The starting design is a nanobody against a helix-turn-helix domain-containing protein from Pseudomonadota, and it sits across a helix and the neighbouring strands of that target.

Target: MSVTHLNQVELAARWKISPRTLERWRWTGEGPAFIKIGGRVVYRLEDVEAYEANRHCSSTSDKPAVKLA

Starting nanobody: QVQLVESGGGLVQAGGSLRLSCAASGRTDSLDSMGWFRQAPGKEREFVAAIYLKTGYTYYADSVKGRFTISRDNAKNTVYLQMNSLKPEDTAVYYCAADDLGGPKRGSNRADYWGQGTQVTVSS

The two are predicted to dock like this:
């Protein structure tokens, strides 16, 4: 099966952002859904892709909305 | 099990300062990060600041950047929120929160443990 989950480093590399941005977003409520297991944060690819789909429609004043997925 | 106890809240005049403390006790070995949220009357609880305990990296809401500083004392399992240049809009109940990466948890941007809250009131 293809990769279906990303760790923090992999997601940061995909988006060309710092892993620290993902750390901030988990506290602020920004960013894609994630799973906490065994001392690790894991992102499901489908949740990453859902976030990507929502962000193409965001303005600077709005949070991503599911209405565009 | 982790307990969080806040202290340092109170009444202060605008432009003043307060320092909040949050002491963690119990099984603290797997705590990854700690932070602060606040809730003003009639508003949703909002993020204020967080610190990752091993790395010391800090994060702030835009509304408090430059005025608030979160710090840690790992020997005491305590984090602090230094609040400077306080404004009436900072009036809220401030909650300490801690995140534990032990055990599976889904899709959460909420911390695992919460304190009782401490009132901060900024008079004009």
């Amino acid at each position: 099966m293809s990769v279906t989950h990303l760790n923090q480093v992999e997601l940061a590399a995909r988006w060309k952002i710092s892993p620290r941005t993902l750390e901030r977003w988990r506290w602020t409520g920004e960013g894609p859904a994630f799973i906490k297991i065994g001392g690790r944060v894991v992102y499901r690819l489908e949740d990453v892709e859902a976030y990507e789909a929502n962000r193409h429609c965001s303005s600077t004043s709005d949070k991503p909305a599911v209405k565009l997925a | 099990q982790v307990q969080l106890v806040e202290s340092g809240g109170g009444l202060v005049q605008a432009g003043g300062s307060l320092r909040l403390s949050c002491a963690a006790s119990g099984r603290t070995d797997s705590l990854d990060s700690m932070g602060w949220f606040r809730q003003a009357p009639g508003k949703e609880r909002e993020f204020v600041a967080a610190i990752y305990l091993k790395t010391g990296y800090t994060y702030y809401a835009d509304s408090v950047k430059g005025r608030f500083t979160i710090s840690r004392d790992n020997a005491k399992n305590t984090v602090y929120l230094q609040m400077n240049s306080l404004k009436p809009e900072d009036t809220a109940v401030y909650y300490c929160a801690a995140d534990d990466l032990g055990g599976p948890k889904r899709g959460s941007n909420r911390a695992d443990y919460w304190g009782q809250g401490t009132q901060v009131t900024v008079s004009s």

Numbering runs sequentially along each chain, with no antibody scheme. The target's helical W27 nestles among binder residues S33, F37, F47, A50, Y52 and A97. CDR2 lies against R20, E23 and R24 on the same helix, while CDR3 follows the strand carrying F34 and K36, forming salt bridges to K36 through D99 and D112. All structures and binding outcomes here are computed, not measured.

## Candidate 1: R106H

The binder's R106, in CDR3, only grazes target F34. Swapping it for histidine is expected to enhance affinity, so this becomes the parent sequence. H106 rests against target I35, a nonpolar neighbour that may suit a compact ring better than a long, charged chain.

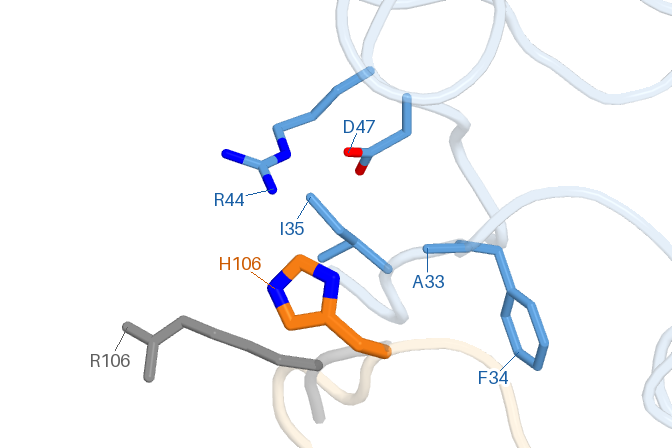
R106H near target F34 and I35, with the old side chain gray, the new one orange and target residues blue. The close-ups each come from a single predicted structure, whose polar contacts are dashed; the description keeps to bonds found in a majority of the models.

## Candidate 2: Y57N/H106V/R110P

In CDR2, Y57 leans on target R20; in CDR3, H106 touches target I35 and R110 has no stable contact. The predicted effect is positive, and all three edits carry forward. N57 hydrogen-bonds to target E23 and P110 meets target W27, while V106 makes no lasting contact. Either new interaction could explain the gain.

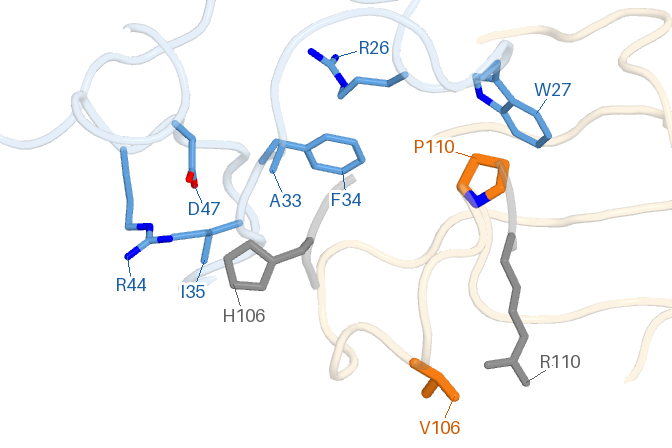
R110P and H106V with target R26, W27, F34 and I35.

## Candidate 3: A50M

The small CDR2 residue A50 lies against target W27. Methionine is expected to reduce affinity sharply, and the parent sequence stands. No reliable binding pose emerges, probably because the longer side chain takes space the tryptophan needs.

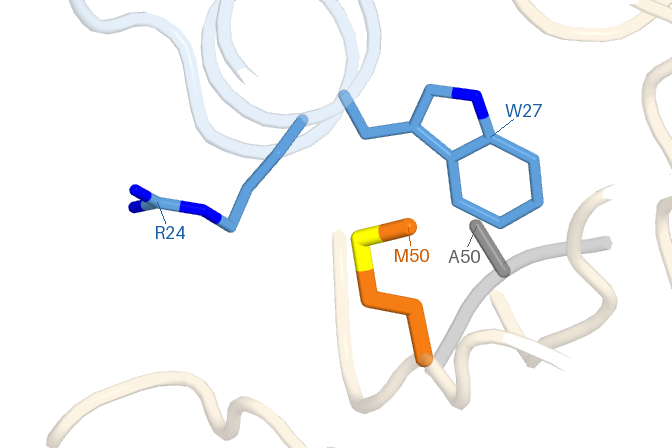
A50M beside target R24 and W27.

## Candidate 4: D29S/N109T

Neither D29 in CDR1 nor N109 in CDR3 holds a steady target contact in the parent sequence. Predicted affinity is essentially unchanged, and the pair is not kept. T109 reaches target G29, apparently to little effect, while S29 stays out of the interface.

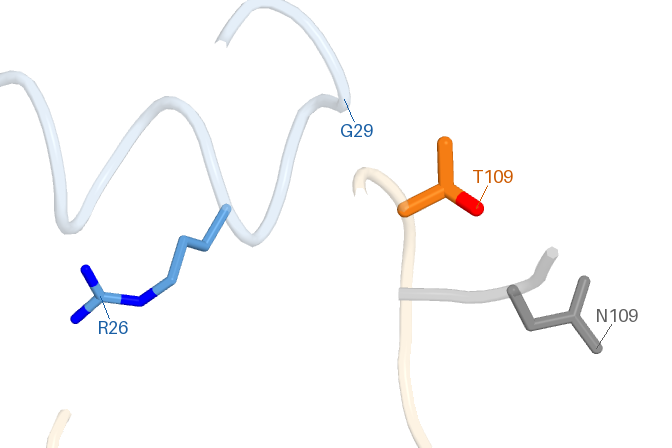
N109T near target R26 and G29, with the old binder overlaid on the new pose.

## Candidate 5: M34I/G35S/P110W

CDR1 residues M34 and G35 brush target W27, and the binder's P110 packs against it. This is expected to be a much weaker binder and is dropped. The complex has no convincing arrangement. All three edits could crowd or reshape the W27 pocket, so none can be singled out.

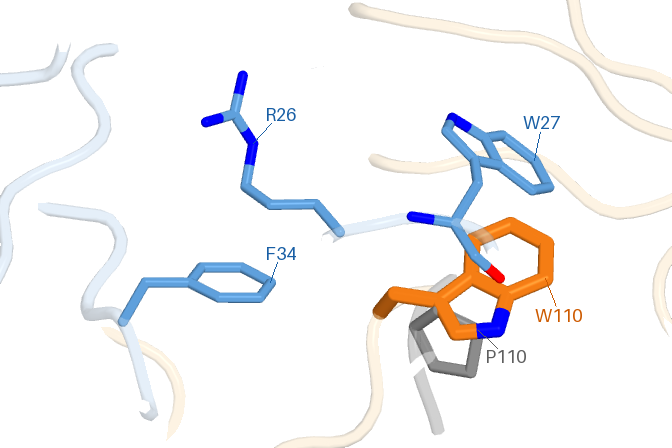
P110W with target R26, W27 and F34, the variant overlaid on the earlier design's pose.

## Candidate 6: M34P

The binder's M34 has only glancing contact with target W27. Proline is expected to hurt badly and is discarded. The pose becomes uncertain, perhaps because residue 34 normally helps form the nanobody's core, and proline removes a backbone hydrogen-bond donor there.

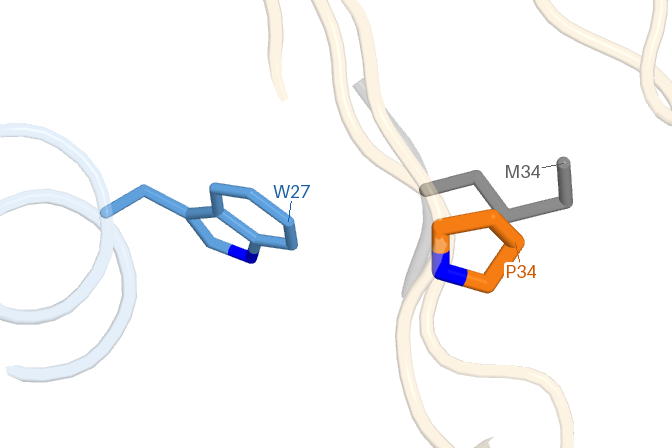
M34P near target W27.

## Candidate 7: Y52R

Y52 in CDR2 hydrogen-bonds to the backbone of target E23 and packs against both E23 and W27. The predicted effect is strongly negative, so tyrosine stays. With arginine there is no dependable pose. A charge complementary to E23 seems a poor substitute for an aromatic wall beside W27.

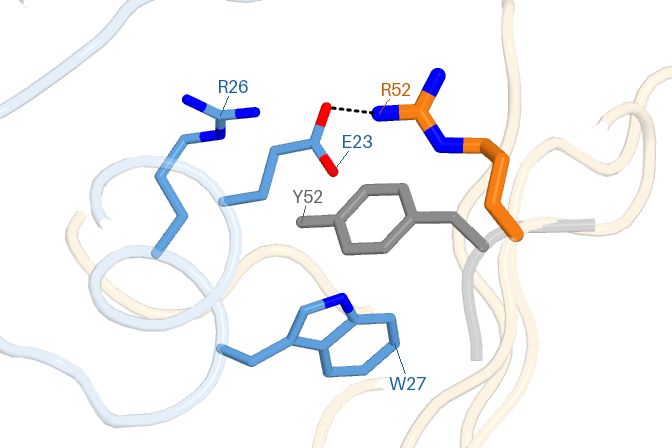
Y52R with target E23, R26 and W27.

## Candidate 8: L101H

L101 in CDR3 lies against target K36 and G39, sharing a backbone hydrogen bond with the latter. Histidine is expected to reduce affinity greatly and is not adopted. No trustworthy pose remains; a polar ring may fit poorly along the lysine's hydrocarbon stem.

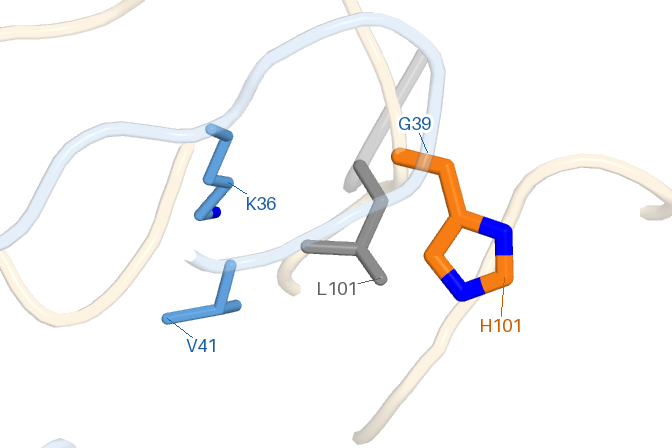
L101H with target K36, G39 and V41.

## Candidate 9: A50V

The binder's A50, against target W27, grows into a branched side chain. A weaker binder is expected, and alanine is retained. V50 still touches W27, but the parent sequence's backbone hydrogen bond from framework Y60 to target R24 disappears. Taken with methionine, this suggests very little spare room.

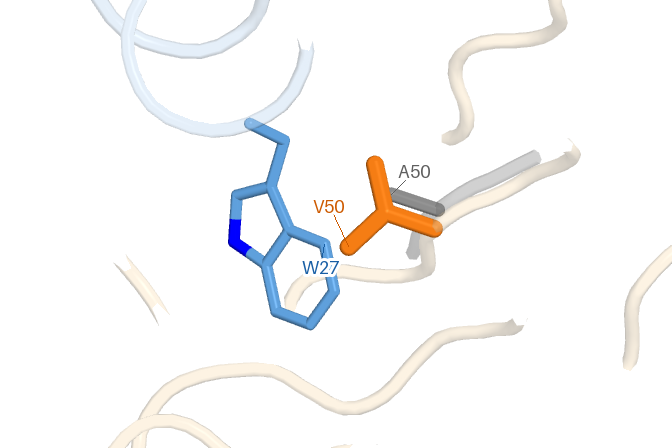
A50V against target W27.

## Candidate 10: Y59R/D99L/L101R

CDR2's Y59 spans target R20, E23 and R24, hydrogen-bonding to E23. The binder's D99 pairs with target K36, and L101 touches K36 and G39. Together the edits are expected to hurt severely, and none is kept. The binder finds no credible pose. Removing a salt bridge while adding arginines near positive target residues is plausibly repulsive.

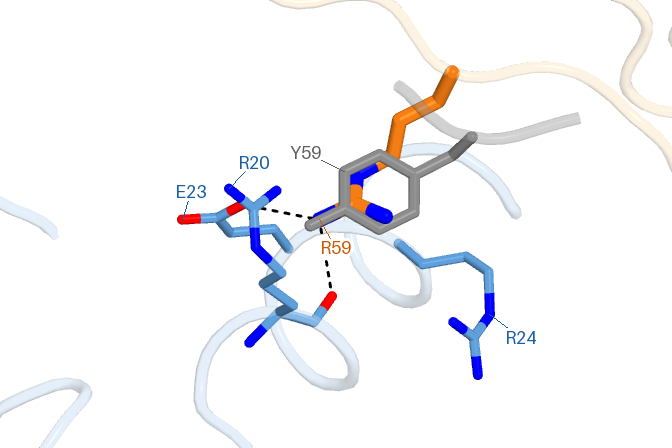
Y59R with target R20, E23 and R24.

## Candidate 11: G103I/P104T

Within CDR3, G103 skims target K36 and P104 has no consistent contact. The pair is expected to help and enters the parent sequence.

T104 now packs against target I37, though I103 still only skims K36. Elsewhere in the binder, D100 gains a backbone hydrogen bond to K36 and V106 settles on target I35. L101 loses its bond to target G39, and K105 comes close to the similarly charged K36. Replacing glycine and proline probably reshapes the loop for a better overall fit.

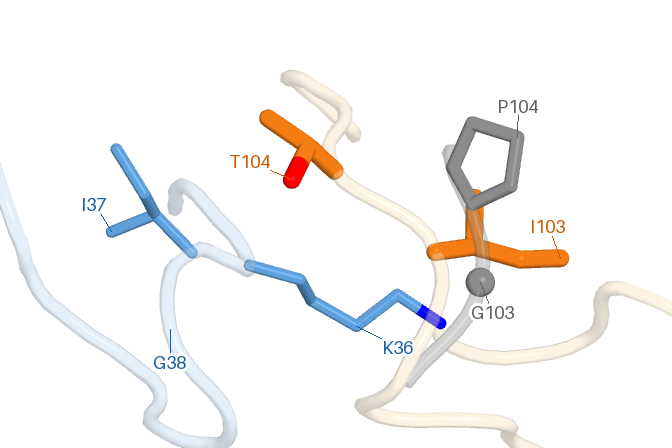
P104T and G103I near target K36, I37 and G38.

## Candidate 12: L101W

The binder's L101 still rests on target K36 and G39. Tryptophan is expected to reduce affinity, leaving the parent sequence as it is. W101 touches target G39 and V41 but gives up K36. Backbone hydrogen bonds from binder Y60 to target R24 and binder P110 to K36 also vanish, suggesting that the bulky ring shifts the nanobody.

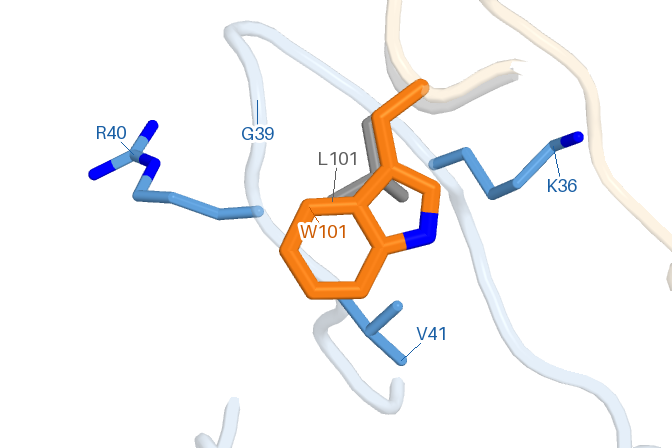
W101 replacing L101 near target K36, G39, R40 and V41.

## Candidate 13: K105S/S108R/A111V

In CDR3, K105 packs against target K36 and shares a backbone hydrogen bond with it, bringing two positive charges together. S108 lightly touches target R26, G29 and F34, while A111 has no regular partner. The result is expected to be a stronger binder and becomes the parent sequence.

S105 keeps the backbone bond without the charge, R108 lies against target A33, and V111 reaches target W27. Reduced repulsion and added packing may both contribute.

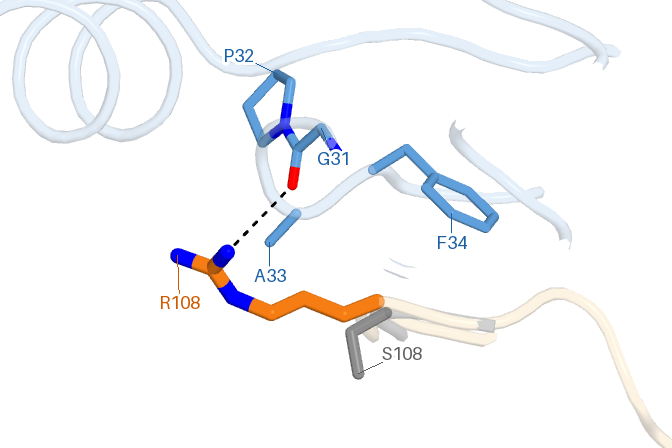
S108R with target G31, P32, A33 and F34.

## Candidate 14: N109T

The binder's N109 now makes faint contact with target R26 and F34. The predicted effect of threonine is positive, and it carries forward. T109 touches the same residues just as lightly, so contacts do not explain the gain. This edit made no apparent difference alongside D29S in an earlier parent sequence, so its value may depend on context.

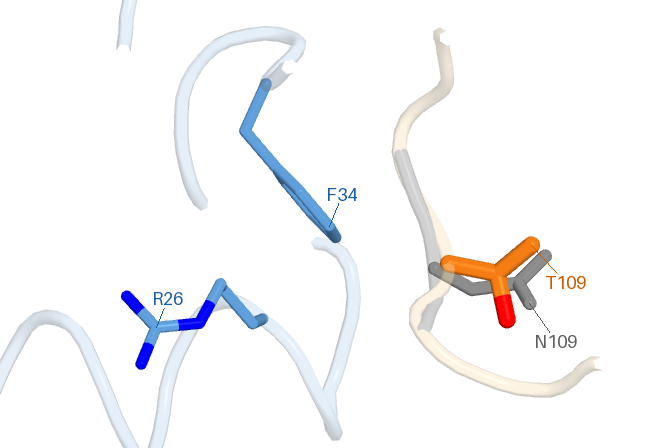
N109T near target R26 and F34.

## Candidate 15: S33I/D99T/V106A

S33 in CDR1 packs against and hydrogen-bonds to target W27. In CDR3, D99 forms a salt bridge with target K36, and V106 covers target I35. A large drop in affinity is expected, so the edits are set aside. No well-defined pose survives, possibly because several parts of the interface lose support at once.

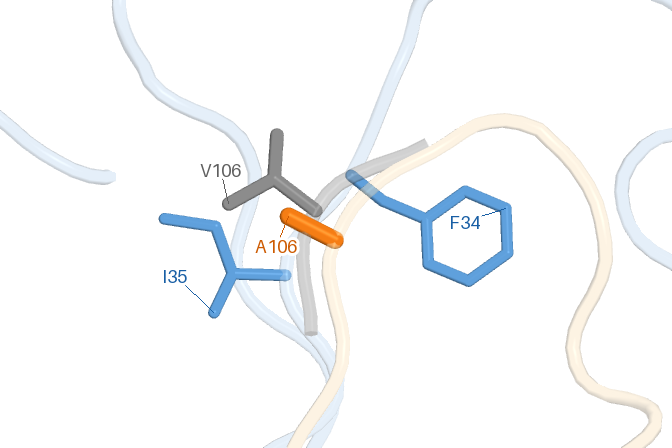
V106A beside target F34 and I35.

## Candidate 16: P110Y

By now the binder's P110 fits against target R26, W27 and F34, with a backbone hydrogen bond to K36. Tyrosine is expected to give a far weaker binder, and proline remains. Y110 keeps those contacts and adds packing on K36, but binder Y60 loses its bond to target R24. A large ring may pry the partners apart, which would also fit the earlier candidate containing P110W.

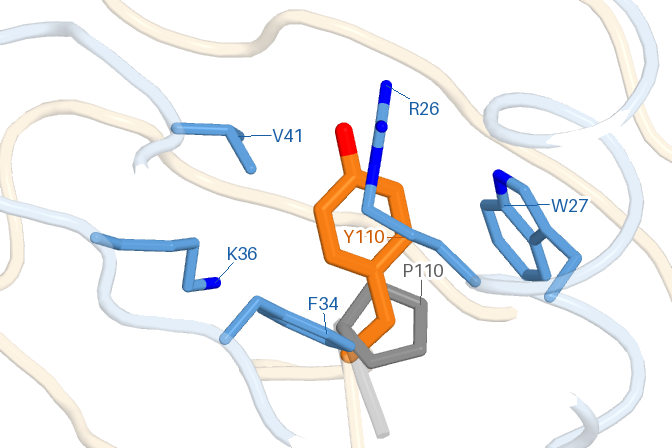
P110Y among target R26, W27, F34, K36 and V41.

## Candidate 17: L101T

The binder's L101 packs against target K36 and G39. The predicted effect of threonine is negative, and it is not retained. T101 touches G39 and restores the backbone bond to it, while binder D62 gains a salt bridge with target R24. However, both the side-chain packing on K36 and binder D100's bond to K36 are lost. Leucine seems to fit this lysine better than any alternative tried.

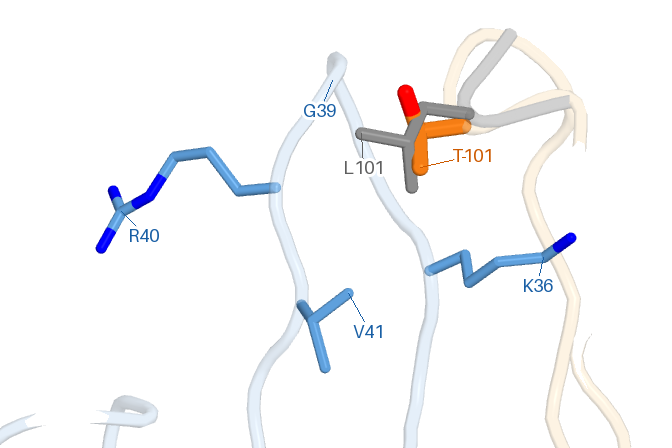
L101T with target K36, G39, R40 and V41.

## What this target wants

Candidate 14 is the best design overall, with a confidently modelled interface and much stronger predicted binding than the start. It carries Y57N/G103I/P104T/K105S/R106V/S108R/N109T/R110P/A111V.

Its sequence: QVQLVESGGGLVQAGGSLRLSCAASGRTDSLDSMGWFRQAPGKEREFVAAIYLKTGNTYYADSVKGRFTISRDNAKNTVYLQMNSLKPEDTAVYYCAADDLGITSVGRTPVDYWGQGTQVTVSS

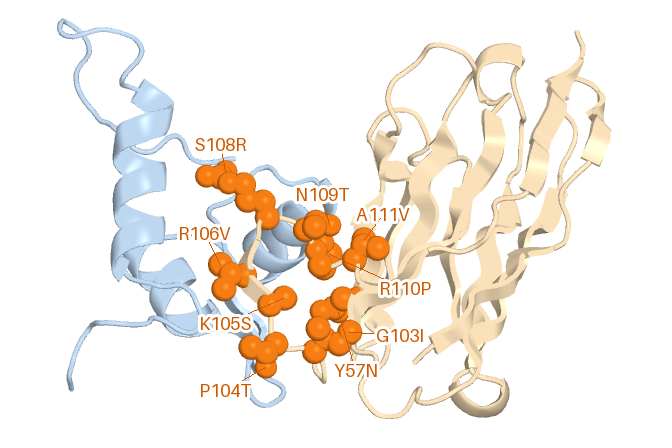
The whole final complex, with the target pale blue, the binder pale orange and side chains changed from the start as orange spheres.

The predictions favor a snug pocket around target W27: alanine at binder position 50, an aromatic Y52, framework F37 and F47, a hydrogen-bonding S33, and compact nonpolar P110 and V111. Farther along that helix, binder N57 and Y59 offer hydrogen bonds to target E23.

At target K36, the favored design supplies negative charge from D99 and D112, leucine packing from position 101, and a neutral residue at 105. CDR3 also bonds to the strand's backbone, while T104 and V106 cover target I37 and I35. Several of these residues arrived in groups or were never varied alone, so their individual worth is uncertain.

The predictions argue against extra bulk at binder positions 50 and 110, proline at 34, and replacing Y52 or L101. Additional contacts seem useful only when the existing fit around target W27 and K36 is preserved.